The binder covered a long, mostly helical surface of its target, a bacterial transcriptional regulator of the ArsR family. That surface ran from a hydrophobic patch where helices meet out along the C-terminal helix, with charged residues at its edges. All the structures and outcomes here were predicted by computation, and none was measured.

Target sequence: MEQIGYIKDQPNLDAIFAALADPTRRAIISKLASGDAAVGDLAQPFAMSQPAISKHLKVLEKAGLIERRVDKQKRLSHLKAEPMQAAVNWLEQYKEFWENSFDQLDTLLNELKMEEGEKPNE

Starting design, a 70-residue minibinder of three helices: SIEELEYNIRMGKKYWKIDLDQIMEAMRKLINGEELTDKDQHALGVQGLSLTESPKYRPKAIEVAKELLQ

Co-folded model of the target and the binder:
């Protein structure tokens, strides 16, 4: 099937961008990029309760952006970069598709303008 | 109309190019643990959600072009 509009195997962009739209969740991801952390370690910098942070972690986990692990009775959150990397790769291919499509449309526009000068219009 | 085609091409190119570059850069920074600028924060907090709703300019430009080619 020709895919005029899209590249195959679109990642779950809705979940990823919904998860990344919140500034607290972006800050959580930034901290996890430096290493795994427990809920208490995350809650303290944001002056938030542990249940409030856990709600954010569930959104991130559901989007596939973190995974939870148990290490010596602690639940740690670990950043999973793969879904974000896949989204970046898809967006880069999508950008190239957009640019090519608009280049072709530009060429068509120019051809139509030349033909308009040759043809009567109503 | 040719004017309608031109408008949708121009708006589609400007809108999508800006959003995609900023979003990709902000995501690369998150993956690498780099600090986000205010532009990066805006890209992820506002523009990313706009990307998940189909922007109308490219599909409209294609539709108008098809009508003009009949």
């Amino acid at each position: 099937m020709e895919q005029i509009g899209y590249i195959k195997d679109q990642p779950n962009l809705d979940a990823i961008f919904a998860a990344l739209a919140d500034p607290t969740r972006r800050a959580i991801i930034s901290k996890l990029a430096s290493g795994d952390a427990a809920v208490g370690d995350l809650a303290q910098p944001f002056a938030m309760s542990q249940p409030a942070i856990s709600k954010h972690l569930k959104v991130l986990e559901k989007a596939g952006l973190i995974e939870r692990r148990v290490d010596k009775q602690k639940r740690l959150s670990h950043l999973k970069a793969e879904p974000m990397q896949a989204a970046v790769n898809w967006l880069e291919q999508y950008k190239e598709f957009w640019e090519n499509s608009f280049d072709q449309l530009d060429t068509l526009l120019n051809e139509l303008k030349m033909e308009e000068g040759e043809k009567p219009n109503e | 109309s040719i004017e309608e085609l031109e408008y949708n091409i121009r708006m589609g190119k400007k809108y999508w190019k800006i959003d995609l570059d900023q979003i990709m850069e902000a995501m690369r920074k998150l993956i690498n643990g780099e600090e986000l600028t205010d532009k990066d924060q805006h890209a992820l907090g506002v523009q990313g959600l706009s990307l998940t709703e189909s922007p109308k300019y490219r599909p409209k430009a294609i539709e108008v072009a098809k009508e003009l080619l009949q």

The first design combined L5F and L51N. Binder L5, in helix 1, had touched target L109, while L51, in helix 3, lay against target F17 and L91. Predicted affinity fell sharply. No reliable pose emerged; a polar asparagine on a hydrophobic patch was a plausible cause, though the bulkier phenylalanine may also have fitted badly.

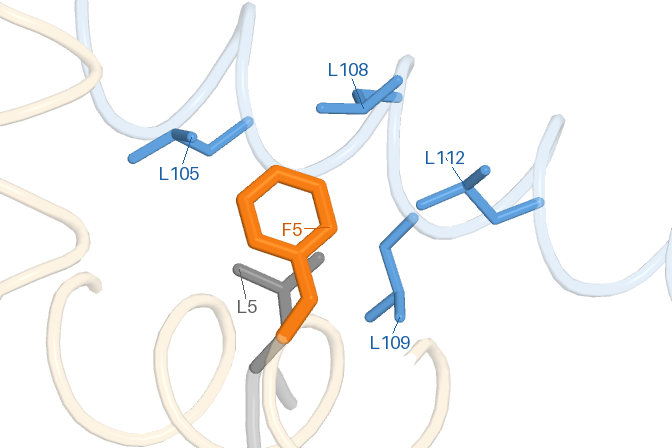
L5F laid onto the earlier pose near target L109, with the old side chain gray, the new one orange and target residues blue. Throughout, dashed lines are the polar contacts of just the one model drawn; the text goes by what most predictions agree on, which may be fewer bonds.

Next came I9A and S54Y. The isoleucine had bridged target L105 and L109, whereas the serine had no lasting partner. This was a poorer predicted binder. Alanine reached only target L105, and tyrosine met target W98. The lost hydrophobic bulk may have outweighed both that contact and new ones near the end of binder helix 3.

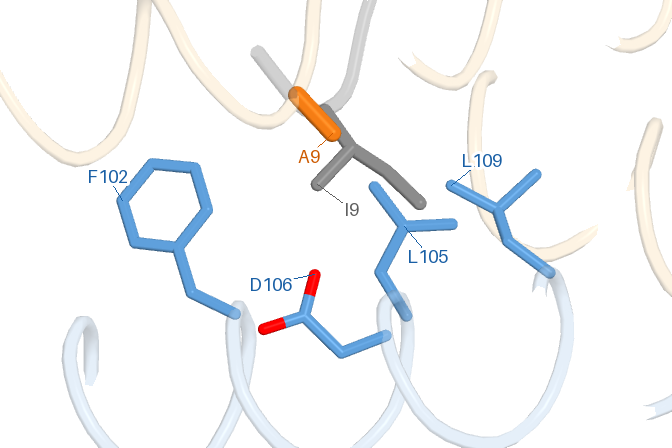
I9A beside target L105 and L109.

M27V and I31E both altered binder helix 2, where methionine had rested on target F17, L20 and V88, and isoleucine on target A81, M84 and Q85. The pair was expected to reduce affinity greatly. The binder could not be placed with confidence. Valine may have been too short, or glutamate's charge too costly to bury.

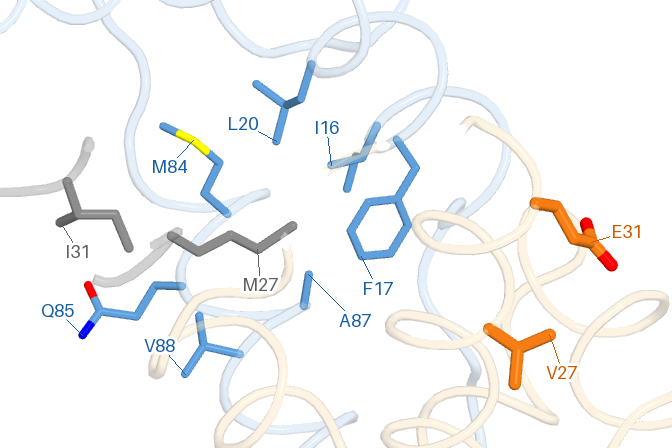
M27V and I31E laid onto the earlier pose near target F17, M84 and V88.

K13Y replaced a lysine that touched target F102 and formed a salt bridge with target D106, and L30S a leucine nestled among target L20, I29 and M84. Predicted affinity dropped steeply. With no dependable pose the cause was uncertain, but a small, polar serine would probably leave that hydrophobic cluster uncovered.

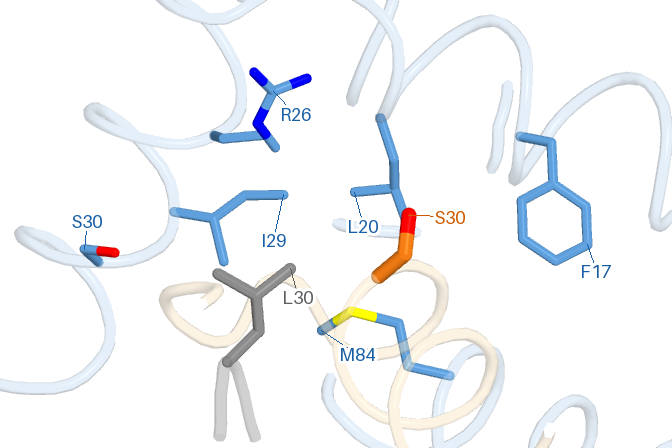
L30S laid onto the earlier pose among target L20, I29 and M84.

In binder helix 1, L5Q and E6S changed two neighbours of target L109, the glutamate also pairing with target K113. The result was a far poorer predicted binder, again lacking a convincing pose. Giving up a hydrophobic side chain and a salt bridge together may have loosened this end of the interface.

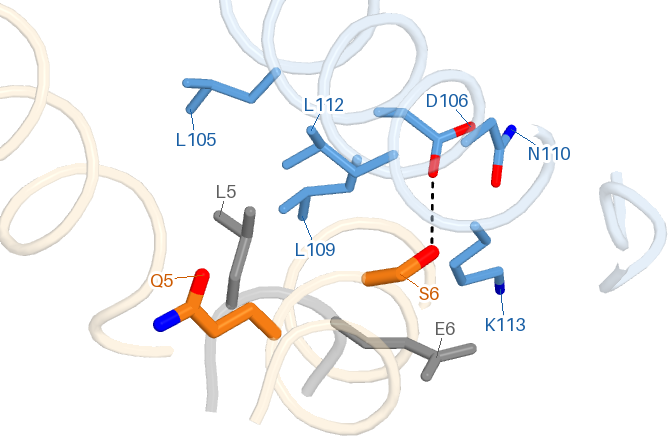
L5Q and E6S near target L109 and K113.

R58Q and L68M lay in binder helix 3. The arginine had stretched across target F97, W98 and F102, and the leucine touched target L112. Predicted affinity was essentially unchanged, so the starting sequence remained the working design. Methionine kept leucine's partner, while glutamine only grazed target W98; binder I62 now met that ring, perhaps compensating.

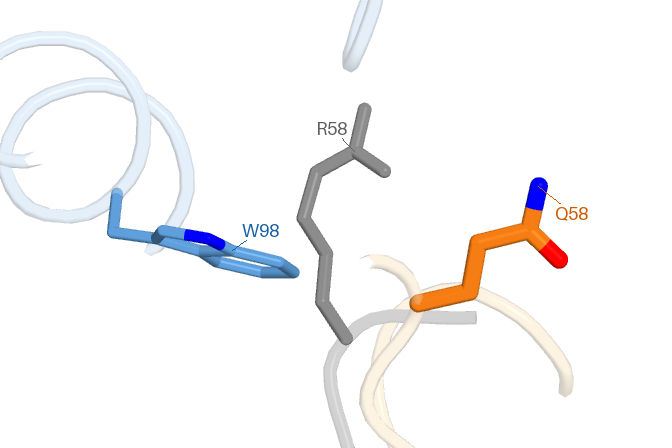
R58Q near target W98, with the old binder laid onto the new pose.

Another design paired M27L, at the methionine facing target F17, L20 and V88, with K66E, at a lysine without a regular partner. Predicted affinity rose, and this became the working design. Leucine sat against target F17, M84 and V88, while glutamate stayed free. Target F102 also exchanged binder R58 for P59. Leucine plausibly suited the patch's shape, although the charge reversal could have contributed.

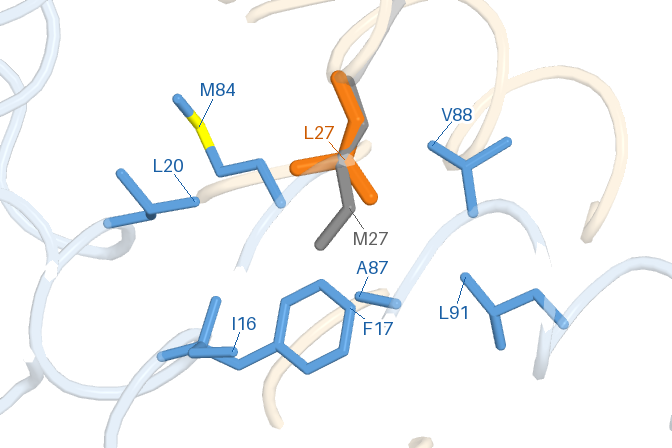
M27L among target F17, L20, M84 and V88.

P55I and P59E replaced two prolines in binder helix 3. In the working design, the first brushed target Y94 and the second lay on target W98 and F102. The replacements were expected to enhance affinity, and both were kept. Isoleucine engaged target W90 and Y94, glutamate met target I7, and binder R58 gained hydrogen bonds to target S101 and the backbone of target W98. Proline lacks the amide hydrogen a helix uses, so removing these two may have let the helix settle better.

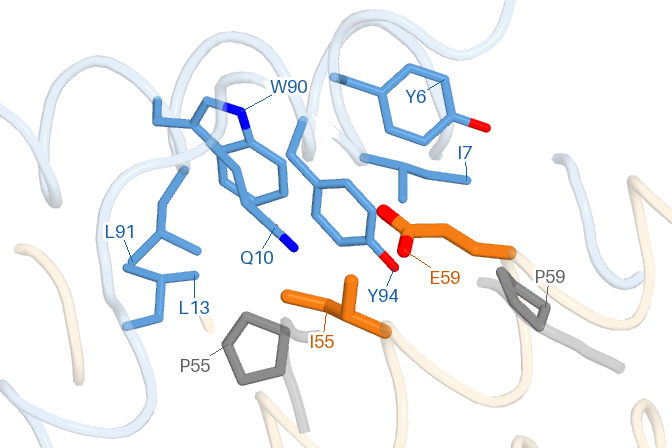
P55I and P59E near target I7, W90 and Y94, with the old binder laid onto the new pose.

L27Y changed the leucine on target F17, M84 and V88, and S54I a serine that just reached target F102. Predicted affinity fell a long way. Tyrosine spread over target I16, L20, M84, A87, V88 and L91, and isoleucine found target W98, but binder positions 23, 27 and 49 all lost target F17. The large ring may have wedged its neighbours away.

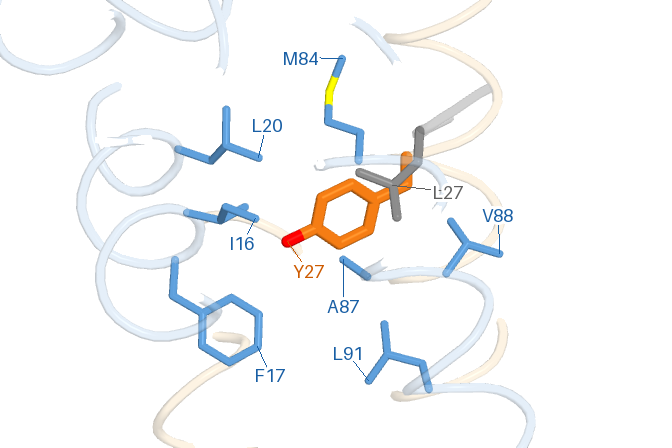
L27Y among target I16, F17, L20 and L91.

R58Q then returned alongside N8Y. The asparagine had no stable contact; the arginine lay against target W98 and F102 and made the hydrogen bonds just described. This better predicted binder became the working design. Glutamine retained all but the backbone bond, binder E59 gained target W98, binder I55 lost target Y94, and the new tyrosine stayed unengaged. These contacts did not clearly explain the gain, and R58Q had earlier been part of a neutral pair.

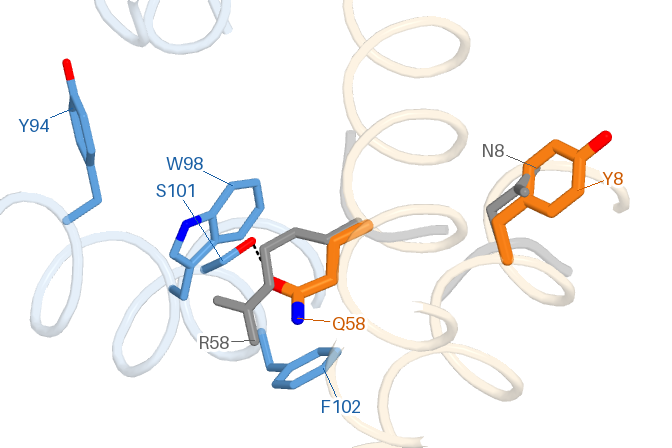
R58Q and N8Y, with target W98, S101 and F102.

I23P and L68V altered residues resting on target F17 and L112, respectively. They were expected to reduce affinity severely. Both new side chains kept those partners, although binder E59 lost target W98. The contacts explained little, and strain from a proline within binder helix 2 seemed the likeliest cause.

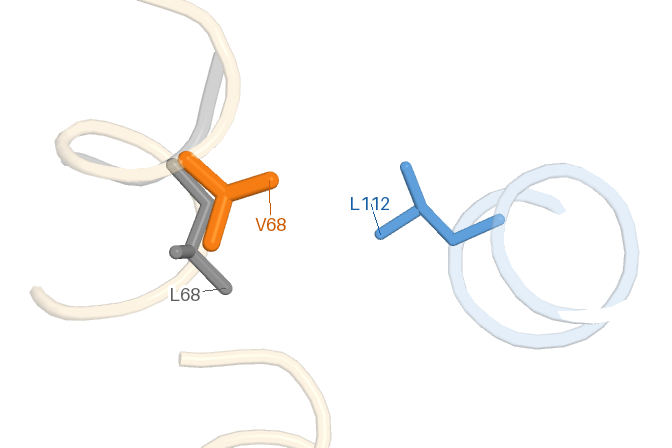
L68V beside target L112.

M24N replaced a methionine lying along target L91 and E92, and G48R a glycine at the fringe of target F17. This was a much poorer predicted binder. Asparagine touched target V88 and L91, while arginine met target A18 and formed a salt bridge with target D14. Binder L49 lost target F17, and binder R28 lost target V88. Either a polar group on a hydrophobic surface or crowding by arginine could have been responsible.

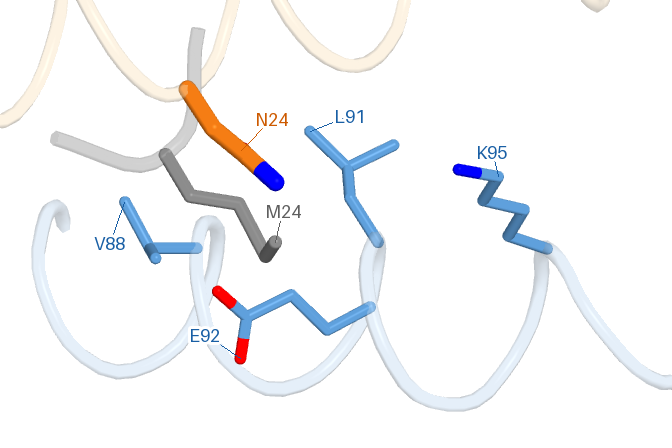
M24N near target V88, L91 and E92.

K13Y was tried again, now with N32D. The lysine still engaged target F102 and D106, and the asparagine skimmed target A33. Predicted affinity fell. Tyrosine held on to target F102, and aspartate found no consistent partner. Losing the salt bridge was a reasonable explanation, despite added contacts from binder helix 3 to target F17 and A21.

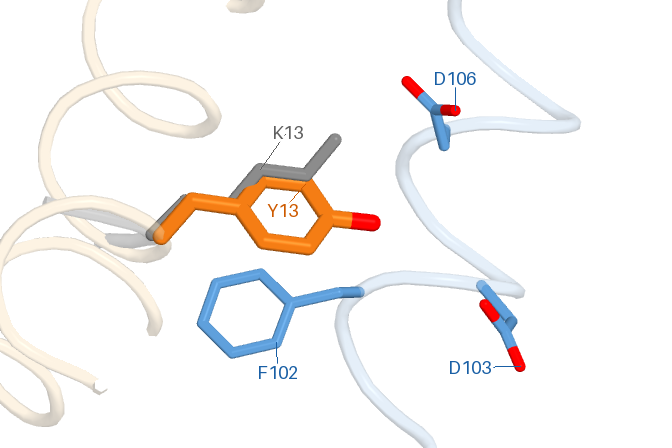
K13Y beside target F102 and D106.

In binder helix 3, A61Y changed an alanine set against target L105, and E63D a glutamate that scarcely reached target I4. A large fall in predicted affinity followed. Tyrosine only brushed target L105, aspartate was disengaged, and binder I55 and L68 lost target W98 and L112, respectively. New hydrogen bonds to target D14 and Y94 suggested that the helix had shifted, perhaps to accommodate the ring.

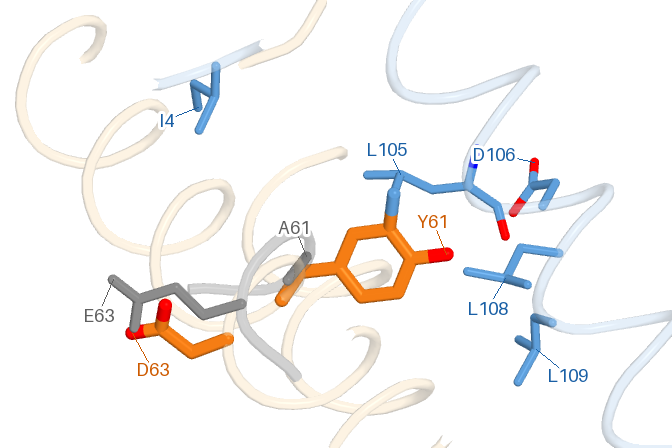
A61Y and E63D with target I4 and L105.

I9R replaced the isoleucine on target L105 and L109, and K56R a lysine paired with target D14. Predicted affinity held about level, and neither was retained. Binder R56 preserved its salt bridge. Binder R9 lay along target F102 and L105 and took over the bridge to target D106 from binder K13, apparently trading one interaction for another.

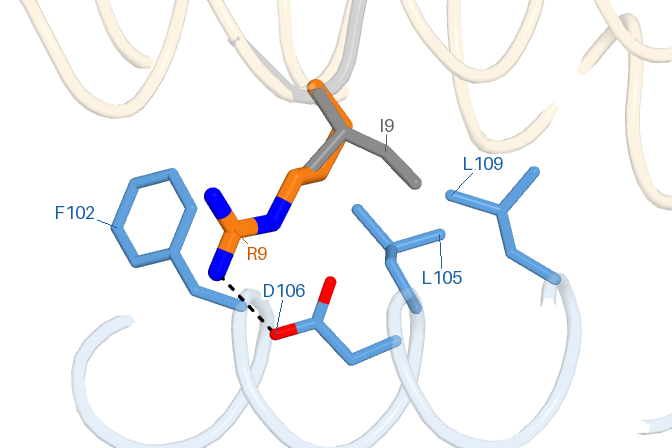
I9R near target F102, L105 and D106.

L36M changed a loop leucine that grazed target R26, and E66T a glutamate lightly touching target E2 and Q3. This was neither a better nor a poorer predicted binder, and the working design stood. Methionine remained marginal, threonine had no steady partner, and binder L51 picked up target F17. Both replaced positions were probably too peripheral to matter much.

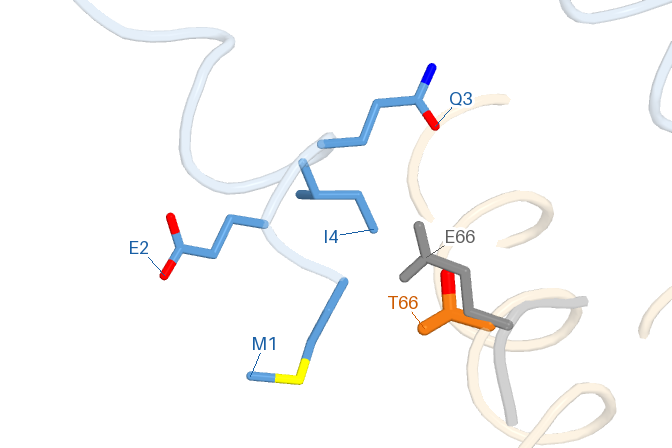
E66T near target E2 and Q3.

The best design overall carried N8Y, M27L, P55I, R58Q, P59E and K66E. It was a far better predicted binder than the start, with a confidently modelled interface.

Final sequence: SIEELEYYIRMGKKYWKIDLDQIMEALRKLINGEELTDKDQHALGVQGLSLTESIKYQEKAIEVAEELLQ

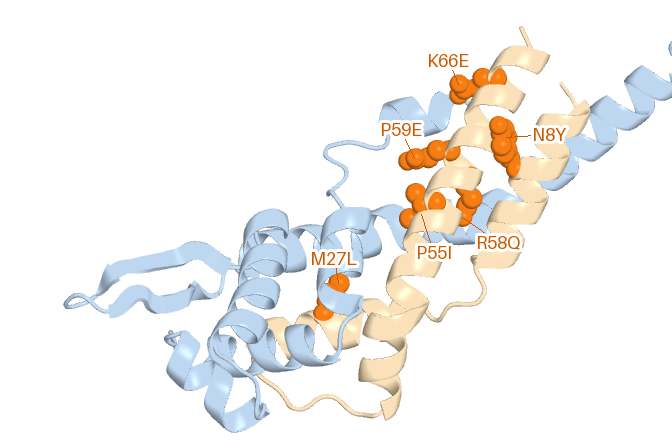
The whole final complex, with the target pale blue, the binder pale orange and side chains that differ from the start as orange spheres.

The predictions favored aliphatic side chains on the target's hydrophobic patch around F17, L20, M84, V88 and L91, supplied by binder I23, M24, L27, L30, I31, L49 and L51. Along the target's C-terminal helix, they favored hydrophobic binder L5 and L68, a small A61 and a side chain longer than alanine at position 9. Binder helix 3 fared best without its prolines, with I55 on target W90 and W98 and a hydrogen-bonding residue at 58 facing target S101. Complementary charges lined the rim, where binder E6, K13, D21, R28 and K56 paired with target K113, D106, K95, E92 and D14, respectively.

Because replacements came in pairs, each individual preference remained an inference. Within that limit, the predictions argued against polar replacements on the hydrophobic patch, large rings at binder positions 27 and 61, proline within helix 2, and leaving target D106 without a positive partner.